The starting design is a helical minibinder of 75 residues that rests mainly its third helix against a nickel transport protein from Ferrimonas.

Target: MITLKRFTVLASLALFSASALAHFPIMECWQSNDKVQCQAGWTDGGPAQNYPVTLYDYDDNQLAEQMTDAKSMVQFDKPDSDYYLLYDPSHETTIEVDGADVMLR

Starting binder: QPPPDPSAGPVSDIFRDVMVEVVDEMRAARARGASEEELAELRAYVEEQRQRALAEASPDERQSIARYRRWAMRA

Here is the predicted structure of the unmutated complex.
């Protein structure tokens, strides 16, 4: 006798799909006039409020530090030198945004 | 503050080899007193190679490409 039991395998696979979302910090930055603006967040869509974002030159000197606001945003005066931004809210994954990747918007 | 480390993170072998070579060329040019115009040409070559690498880059590769750019610009 060959009895094929009904499987819930499809339902089990659907449940595992929902658990695939990662929770890592993300940040995007752009230039608007003479400012650099960044939107911080998490890969699961959560807000990133009141976290430090730090601006460095290419000699690794800290030029500025700002806390993300209620909209998870931060703003800097754009330096005249090459620069990068550092965002490390979890102390496990560091996000760097290089000034060469910051586009006019 | 964490320093950039171009040996960290993934990039293609081609991009890595090009960036190592251009850093050596920048250092050699500075040592022989090259003009700012010659150094600007090397920086433009770095930007060209960076754009080529970014066209195929994953998010993790984008940060590594940026670290190599910083390393080259500091040379």
């Amino acid at each position: 006798m060959i009895t094929l039991k009904r499987f819930t395998v499809l339902a089990s696979l659907a449940l595992f799909s929902a658990s695939a979302l990662a929770h890592f910090p993300i940040m995007e930055c752009w230039q608007s006039n003479d400012k650099v603006q960044c939107q911080a967040g998490w890969t699961d869509g959560g807000p990133a409020q009141n976290y430090p974002v730090t601006l460095y030159d290419y000699d690794d000197n800290q030029l500025a530090e700002q806390m993300t606001d209620a909209k998870s945003m931060v703003q800097f005066d754009k330096p005249d030198s090459d620069y990068y931004l550092l965002y490390d809210p979890s102390h496990e994954t560091t996000i760097e945004v290089d000034g060469a990747d910051v586009m006019l918007r | 503050q964490p320093p950039p480390d171009p040996s960290a993170g993934p990039v293609s072998d081609i991009f890595r080899d090009v960036m190592v070579e251009v850093v050596d060329e920048m250092r050699a040019a500075r040592a022989r007193g090259a003009s700012e115009e010659e150094l600007a040409e090397l920086r433009a070559y770095v930007e060209e190679q960076r754009q080529r690498a970014l066209a195929e880059a994953s998010p993790d590769e984008r940060q590594s490409i940026a670290r190599y750019r910083r390393w080259a610009m500091r040379a």

Along that helix, binder Gln63, Ala66, Arg67, Arg69, Arg70, Met73 and Arg74 meet an acidic stretch of target strands and loops that includes Tyr58 and Tyr84. Binder Arg50 reaches over from the second helix. Every structure and every gain, loss or tie described here is a computational estimate, not a measurement. Each trial mutates the baseline, the best design so far.

## Arg50 to Lys

Binder Arg50 forms a salt bridge with target Asp101, and touches Ala100 and hydrogen-bonds to its backbone. Can Lys do the same job?

Computed binding goes down, and no reliable pose emerges. Lys keeps the charge, so Arg's reach or broader hydrogen-bonding tip may matter.

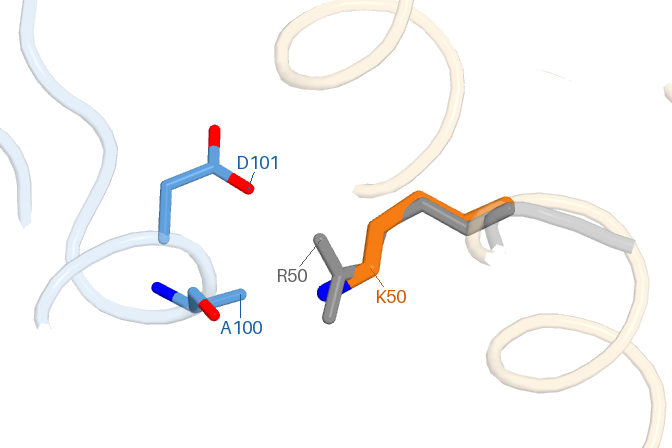
Arg50 to Lys, overlaid on the baseline pose near Ala100 and Asp101, with the old side chain gray, the new one orange and target residues blue. Throughout, dashed lines are the polar contacts of just the one model drawn; the text counts only contacts that most of the models share.

## Met73 to Phe

Binder Met73 lies against target Tyr58. What happens with Phe there?

The variant ranks better and becomes the baseline. Phe73 also lies against Tyr58, and a rigid ring may suit that aromatic neighbor. Elsewhere, binder Arg67 settles against target Glu96, while contacts with Asp98 and Ala100 loosen.

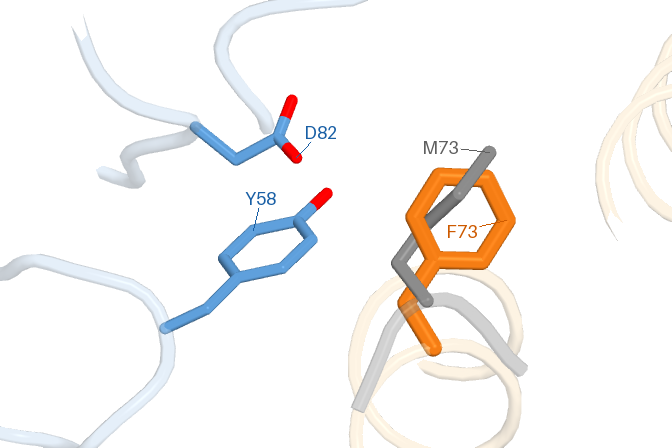
Met73 to Phe, with target Tyr58 and Asp82.

## Arg69 to Leu

Binder Arg69 hydrogen-bonds to target Tyr58, pairs with Asp82 and touches Ala100. How does Leu fare?

It is predicted to be very damaging, leaving the binder's placement uncertain. Leu can form neither the hydrogen bond nor the salt bridge, a likely cause.

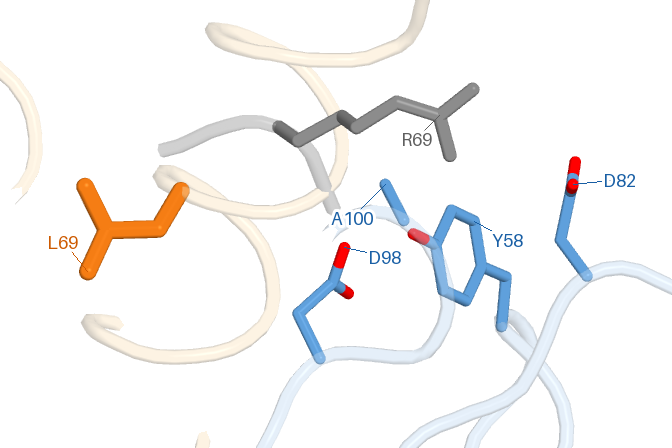
Arg69 to Leu, with target Tyr58, Asp82, Asp98 and Ala100.

## Arg69 to Tyr, Arg70 to Lys

Beside Arg69 and its links to target Tyr58 and Asp82, binder Arg70 rests on Tyr58 and Tyr84 and pairs with Asp60 and Glu96. Will Tyr at 69 and Lys at 70 serve?

Predicted affinity decreases sharply, with no dependable pose. The remaining charge on Lys appears insufficient, though either mutation could be responsible.

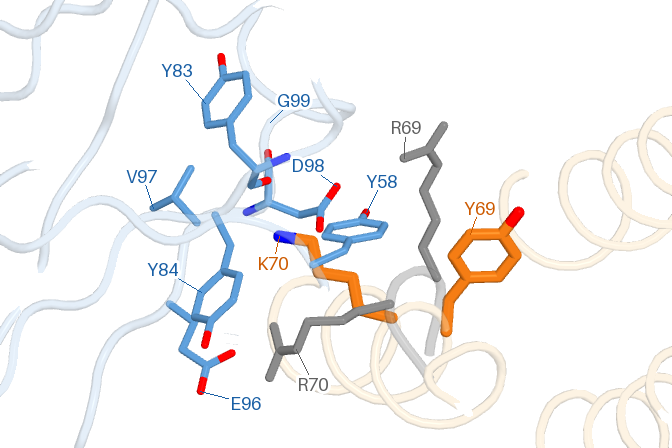
Arg69 to Tyr and Arg70 to Lys, overlaid on the baseline pose near target Tyr58, Tyr84, Glu96 and Asp98.

## Arg69 to Tyr, Arg70 to Ile

These binder arginines both contact target Tyr58 as well as nearby acids. What if Tyr69 is paired with hydrophobic Ile70?

This ranks far worse, and the complex is poorly defined. Nonpolar surface probably cannot repay the loss of charge against an acidic site.

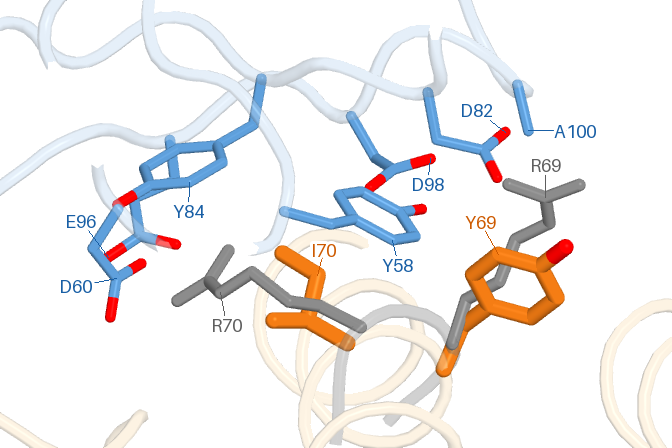
Arg69 to Tyr and Arg70 to Ile, overlaid on the baseline pose near target Tyr58, Asp82, Tyr84 and Glu96.

## Arg50 to Asn

In this baseline, binder Arg50 retains only its salt bridge to target Asp101. Is a neutral, polar Asn enough?

Computed binding falls steeply, and no convincing pose is found. Together with the Lys result, this suggests that both charge and side-chain shape count.

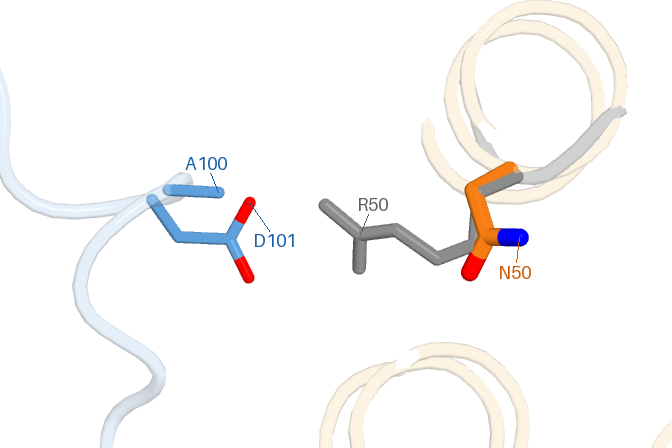
Arg50 to Asn, overlaid on the baseline pose near target Ala100 and Asp101.

## Arg74 to Tyr

Binder Arg74 leans on target Tyr58, hydrogen-bonds to its backbone and pairs with Asp60. What does an aromatic ring do here?

Tyr is predicted to diminish binding greatly, and the placement becomes unreliable. A ring could still touch Tyr58, but presumably cannot replace the polar links.

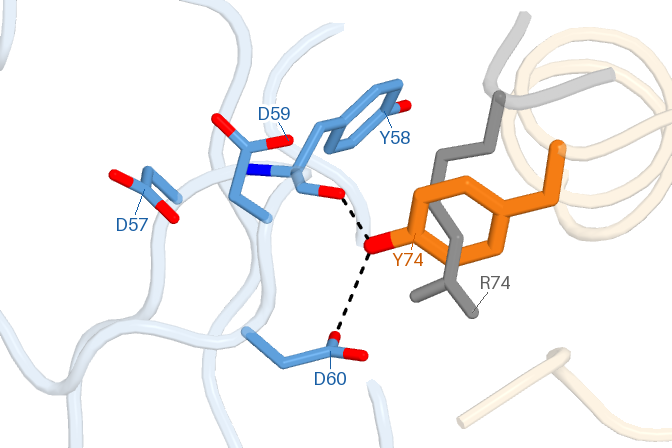
Arg74 to Tyr, with target Asp57, Tyr58, Asp59 and Asp60.

## Gln63 to Asn, Arg70 to Phe

Binder Gln63 touches target Ile95 and hydrogen-bonds to the Glu96 backbone, while Arg70 spans tyrosines and acids. How does a shorter amide combine with Phe70?

The pair ranks far worse and lacks a trustworthy pose. Losing Arg70's salt bridges is a plausible cause, but the mutations are not separated.

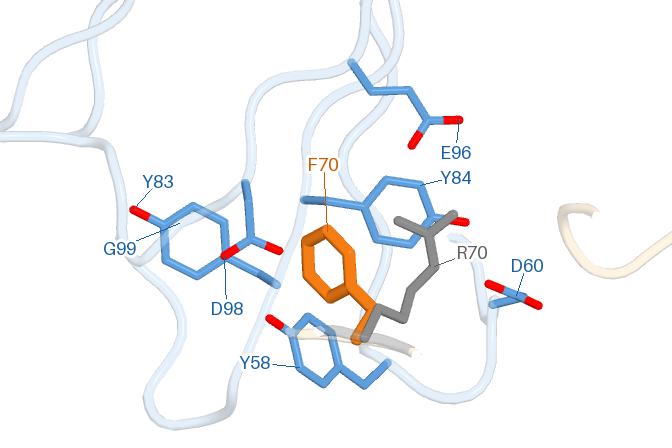
Arg70 to Phe, overlaid on the baseline pose near target Tyr58, Asp60, Tyr84 and Glu96.

## Arg69 to Lys, Arg70 to Ser

Binder Arg69 pairs with target Asp82, and Arg70 with Asp60 and Glu96. Can Lys and a small Ser stand in?

Predicted affinity decreases greatly, with no settled pose. Ser is probably too short to reach Arg70's partners, and Lys69 cannot be judged separately.

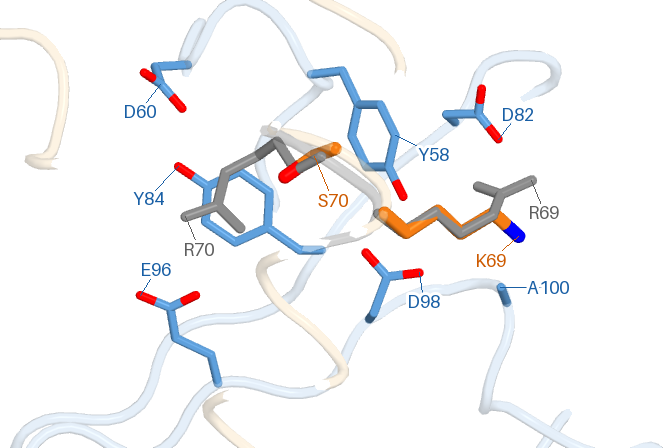
Arg69 to Lys and Arg70 to Ser, overlaid on the baseline pose near target Tyr58, Asp60, Asp82 and Glu96.

## Ala66 to Phe, Arg70 to Glu

Binder Ala66 only grazes target Asp98 and Asp101, while Arg70 pairs with Asp60 and Glu96. What follows from added bulk at 66 and reversed charge at 70?

The combination is predicted to be highly damaging, and its pose is uncertain. Glu70 could repel the acids, Phe66 could crowd the interface, or both.

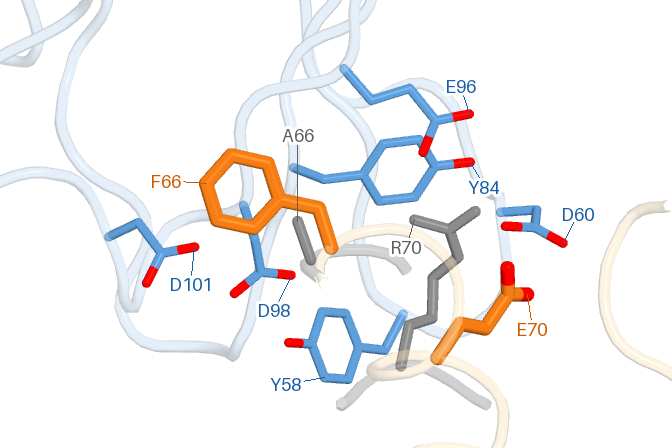
Ala66 to Phe and Arg70 to Glu, overlaid on the baseline pose near target Asp60, Glu96, Asp98 and Asp101.

## Ala8 to Val, Ala66 to Asn

Binder Ala8 sits in a loop with no lasting target contact, and Ala66 just brushes target Asp98 and Asp101. Do Val and Asn make a difference?

Computed binding goes up, and both mutations join the baseline. Asn66 rests on Asp98 and hydrogen-bonds to Asp101, while binder Arg62 gains a salt bridge to Asp101 and Arg69 regains one to Asp98. Val8 makes no steady contact, so Asn66 is the likelier contributor, though it is not tested alone.

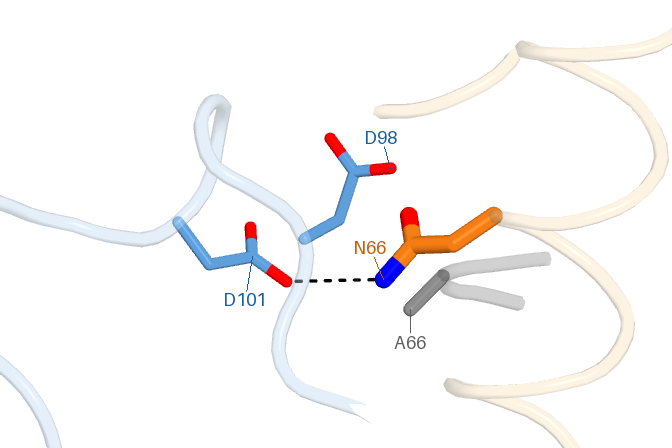
Ala66 to Asn, with target Asp98 and Asp101.

## Asp24 to Glu, Arg62 to Phe

Binder Asp24, in the first helix, has no regular target partner, while Arg62 pairs with target Asp101. How do Glu24 and Phe62 compare?

They are predicted to be tolerated, ranking about level, and the baseline stays. Neither new residue holds a contact. Arg62's salt bridge seems dispensable, perhaps because binder Arg50 also serves Asp101.

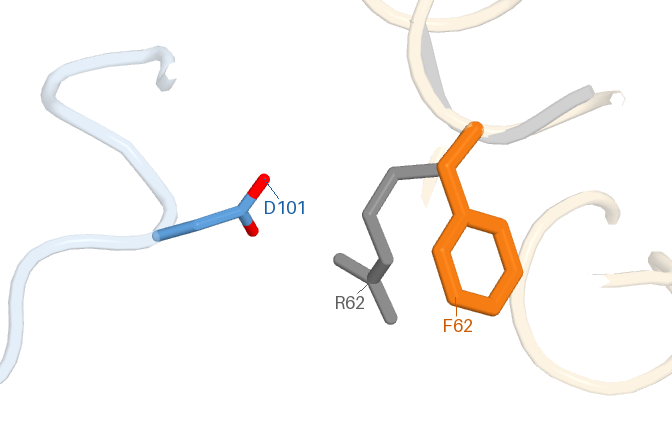
Arg62 to Phe, with target Asp101.

## Arg70 to Asp

Binder Arg70 lies against target Tyr58 and Tyr84 and pairs with Glu96. What does Asp alone do here?

Computed binding drops sharply, and no clear pose remains. A short acid likely gives up the tyrosine contacts and repels Glu96.

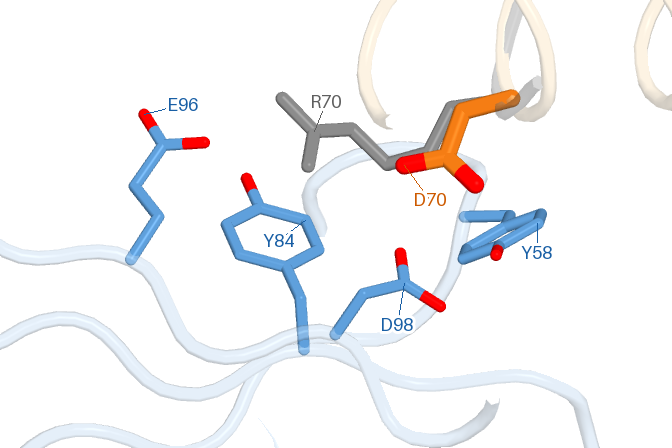
Arg70 to Asp, overlaid on the baseline pose near target Tyr58, Tyr84, Glu96 and Asp98.

## Leu54 to Lys, Gln63 to Asn

Binder Leu54 skims target Asp101. Gln63 now hydrogen-bonds to the backbone of target Thr94 and Glu96 and touches Ile95 and Glu96. What do Lys54 and Asn63 bring?

Together they are predicted to boost binding, and both are carried forward. Lys54 forms a salt bridge with Asp101, as binder Arg62 and Asn66 lose their polar links to it. Asn63 keeps the backbone bonds but leaves Ile95, and Arg69 settles against target Tyr58. The new charge pair may help, but the credit cannot be divided.

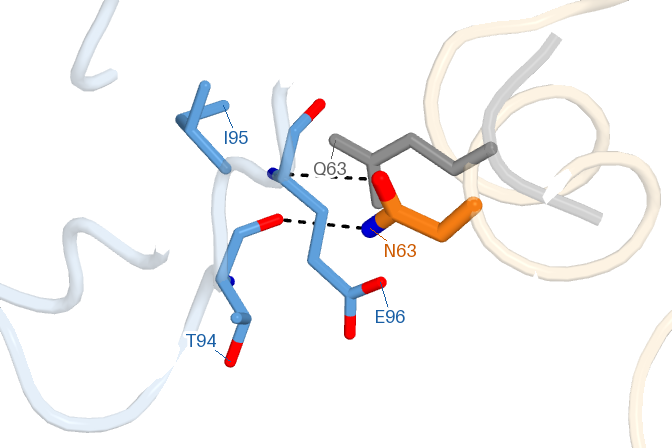
Gln63 to Asn, with target Thr94, Ile95 and Glu96.

## Arg69 to Ile

Binder Arg69 now rests on and hydrogen-bonds to target Tyr58, and pairs with Asp82 and Asp98. Can Ile take its place?

The variant ranks far worse. Ile69 holds no steady contact, and although binder Arg70 picks up Asp98, Arg50 loses target Asp101 and Phe73 loses Tyr58. As with Leu, removing this long, charged side chain seems to unsettle the wider interface.

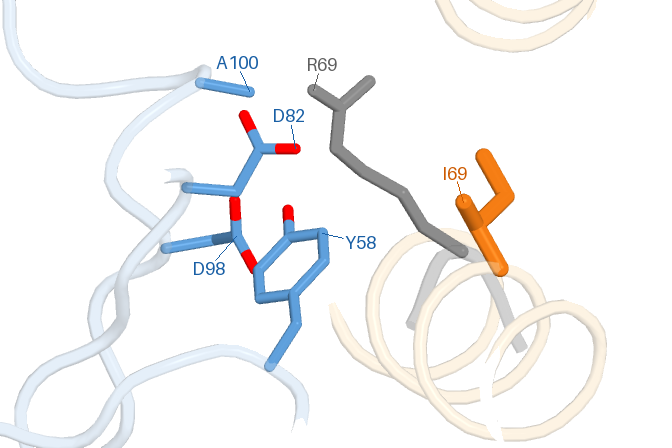
Arg69 to Ile, with target Tyr58, Asp82, Asp98 and Ala100.

## Arg70 to Gly

Binder Arg70 still contacts target Tyr58, Tyr84 and Glu96. What if its side chain is removed?

Gly is predicted to be severely damaging, with no credible pose. Since Gly adds no negative charge, repulsion alone cannot explain the losses at this position. Arg's own contacts probably matter, and Gly may also weaken the helix.

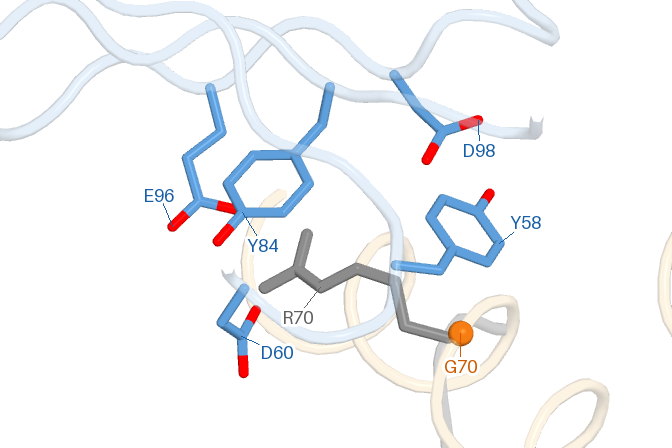
Arg70 to Gly, overlaid on the baseline pose near target Tyr58, Tyr84 and Glu96.

## Asn63 to Gln, Phe73 to Met

Binder Asn63 bonds to the backbone of target Thr94 and Glu96, and Phe73 rests on Tyr58. What happens when both revert to their starting residues?

Predicted affinity decreases markedly. Yet Gln63 and Met73 keep the same partners, and binder Asn66 regains its hydrogen bond to target Asp101, so the contacts do not explain the drop. It agrees with the earlier preference for Phe73, without isolating either mutation.

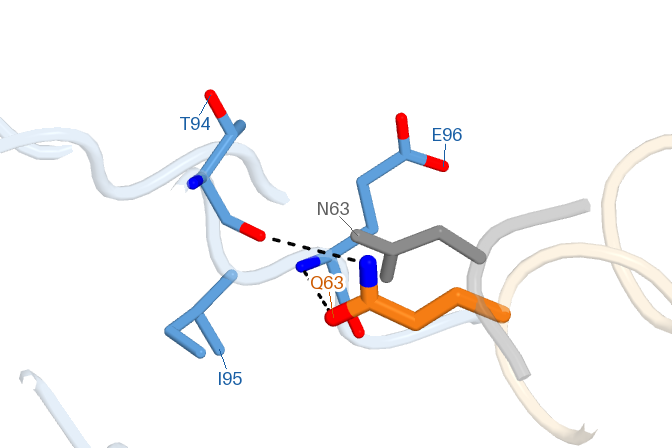
Asn63 to Gln, with target Thr94, Ile95 and Glu96.

## Asn63 to Tyr, Arg74 to Tyr

Binder Asn63 holds the target backbone at Thr94 and Glu96, while Arg74 engages Tyr58 and Asp60. How does Tyr at both positions fare?

It ranks far worse, without a well-defined pose. Tyr74 alone was already predicted to be very damaging, so this says little about Tyr63.

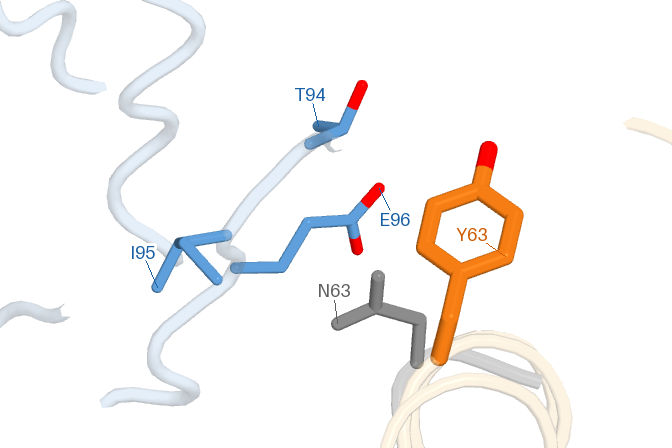
Asn63 to Tyr, overlaid on the baseline pose near target Thr94, Ile95 and Glu96.

## What the predictions favor

The best design carries Ala8 to Val, Leu54 to Lys, Gln63 to Asn, Ala66 to Asn and Met73 to Phe. It ranks far better than the start, with a confidently modelled interface.

Final binder: QPPPDPSVGPVSDIFRDVMVEVVDEMRAARARGASEEELAELRAYVEEQRQRAKAEASPDERNSINRYRRWAFRA

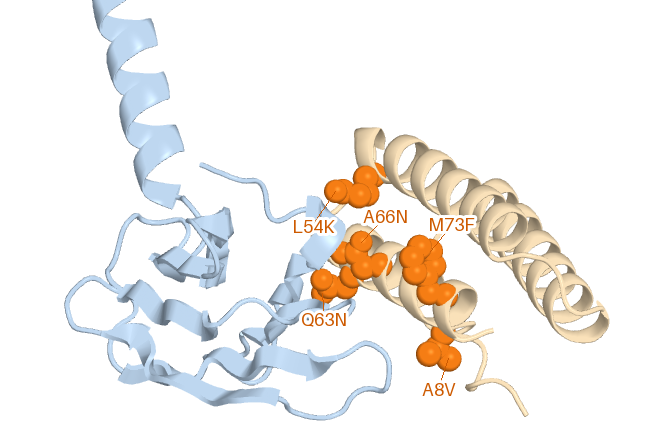
The final complex, with the target pale blue, the binder pale orange and side chains that differ from the start as orange spheres.

The predictions favor long, positive side chains that can pair with the target's acids while lying against its tyrosines. Binder Arg69 serves target Asp82, Asp98 and Tyr58; Arg70 serves Glu96, Tyr58 and Tyr84; and Arg74 serves Asp60 and Tyr58. Arg50 pairs with Asp101, where even Lys ranks worse. Arg67 also pairs with Glu96, but is never varied.

Around that core, the models prefer Phe73 against target Tyr58. The best design also has small amides at 63 and 66, meeting the target's strand backbone and Asp98, and Lys54 beside Asp101, though each arrived with another mutation. Positions 24 and 62 appear more forgiving.

The predictions argue against trading the arginines at 50, 69, 70 and 74 for the shorter, hydrophobic or aromatic residues tried there, and against placing an acid at 70, facing an already acidic surface.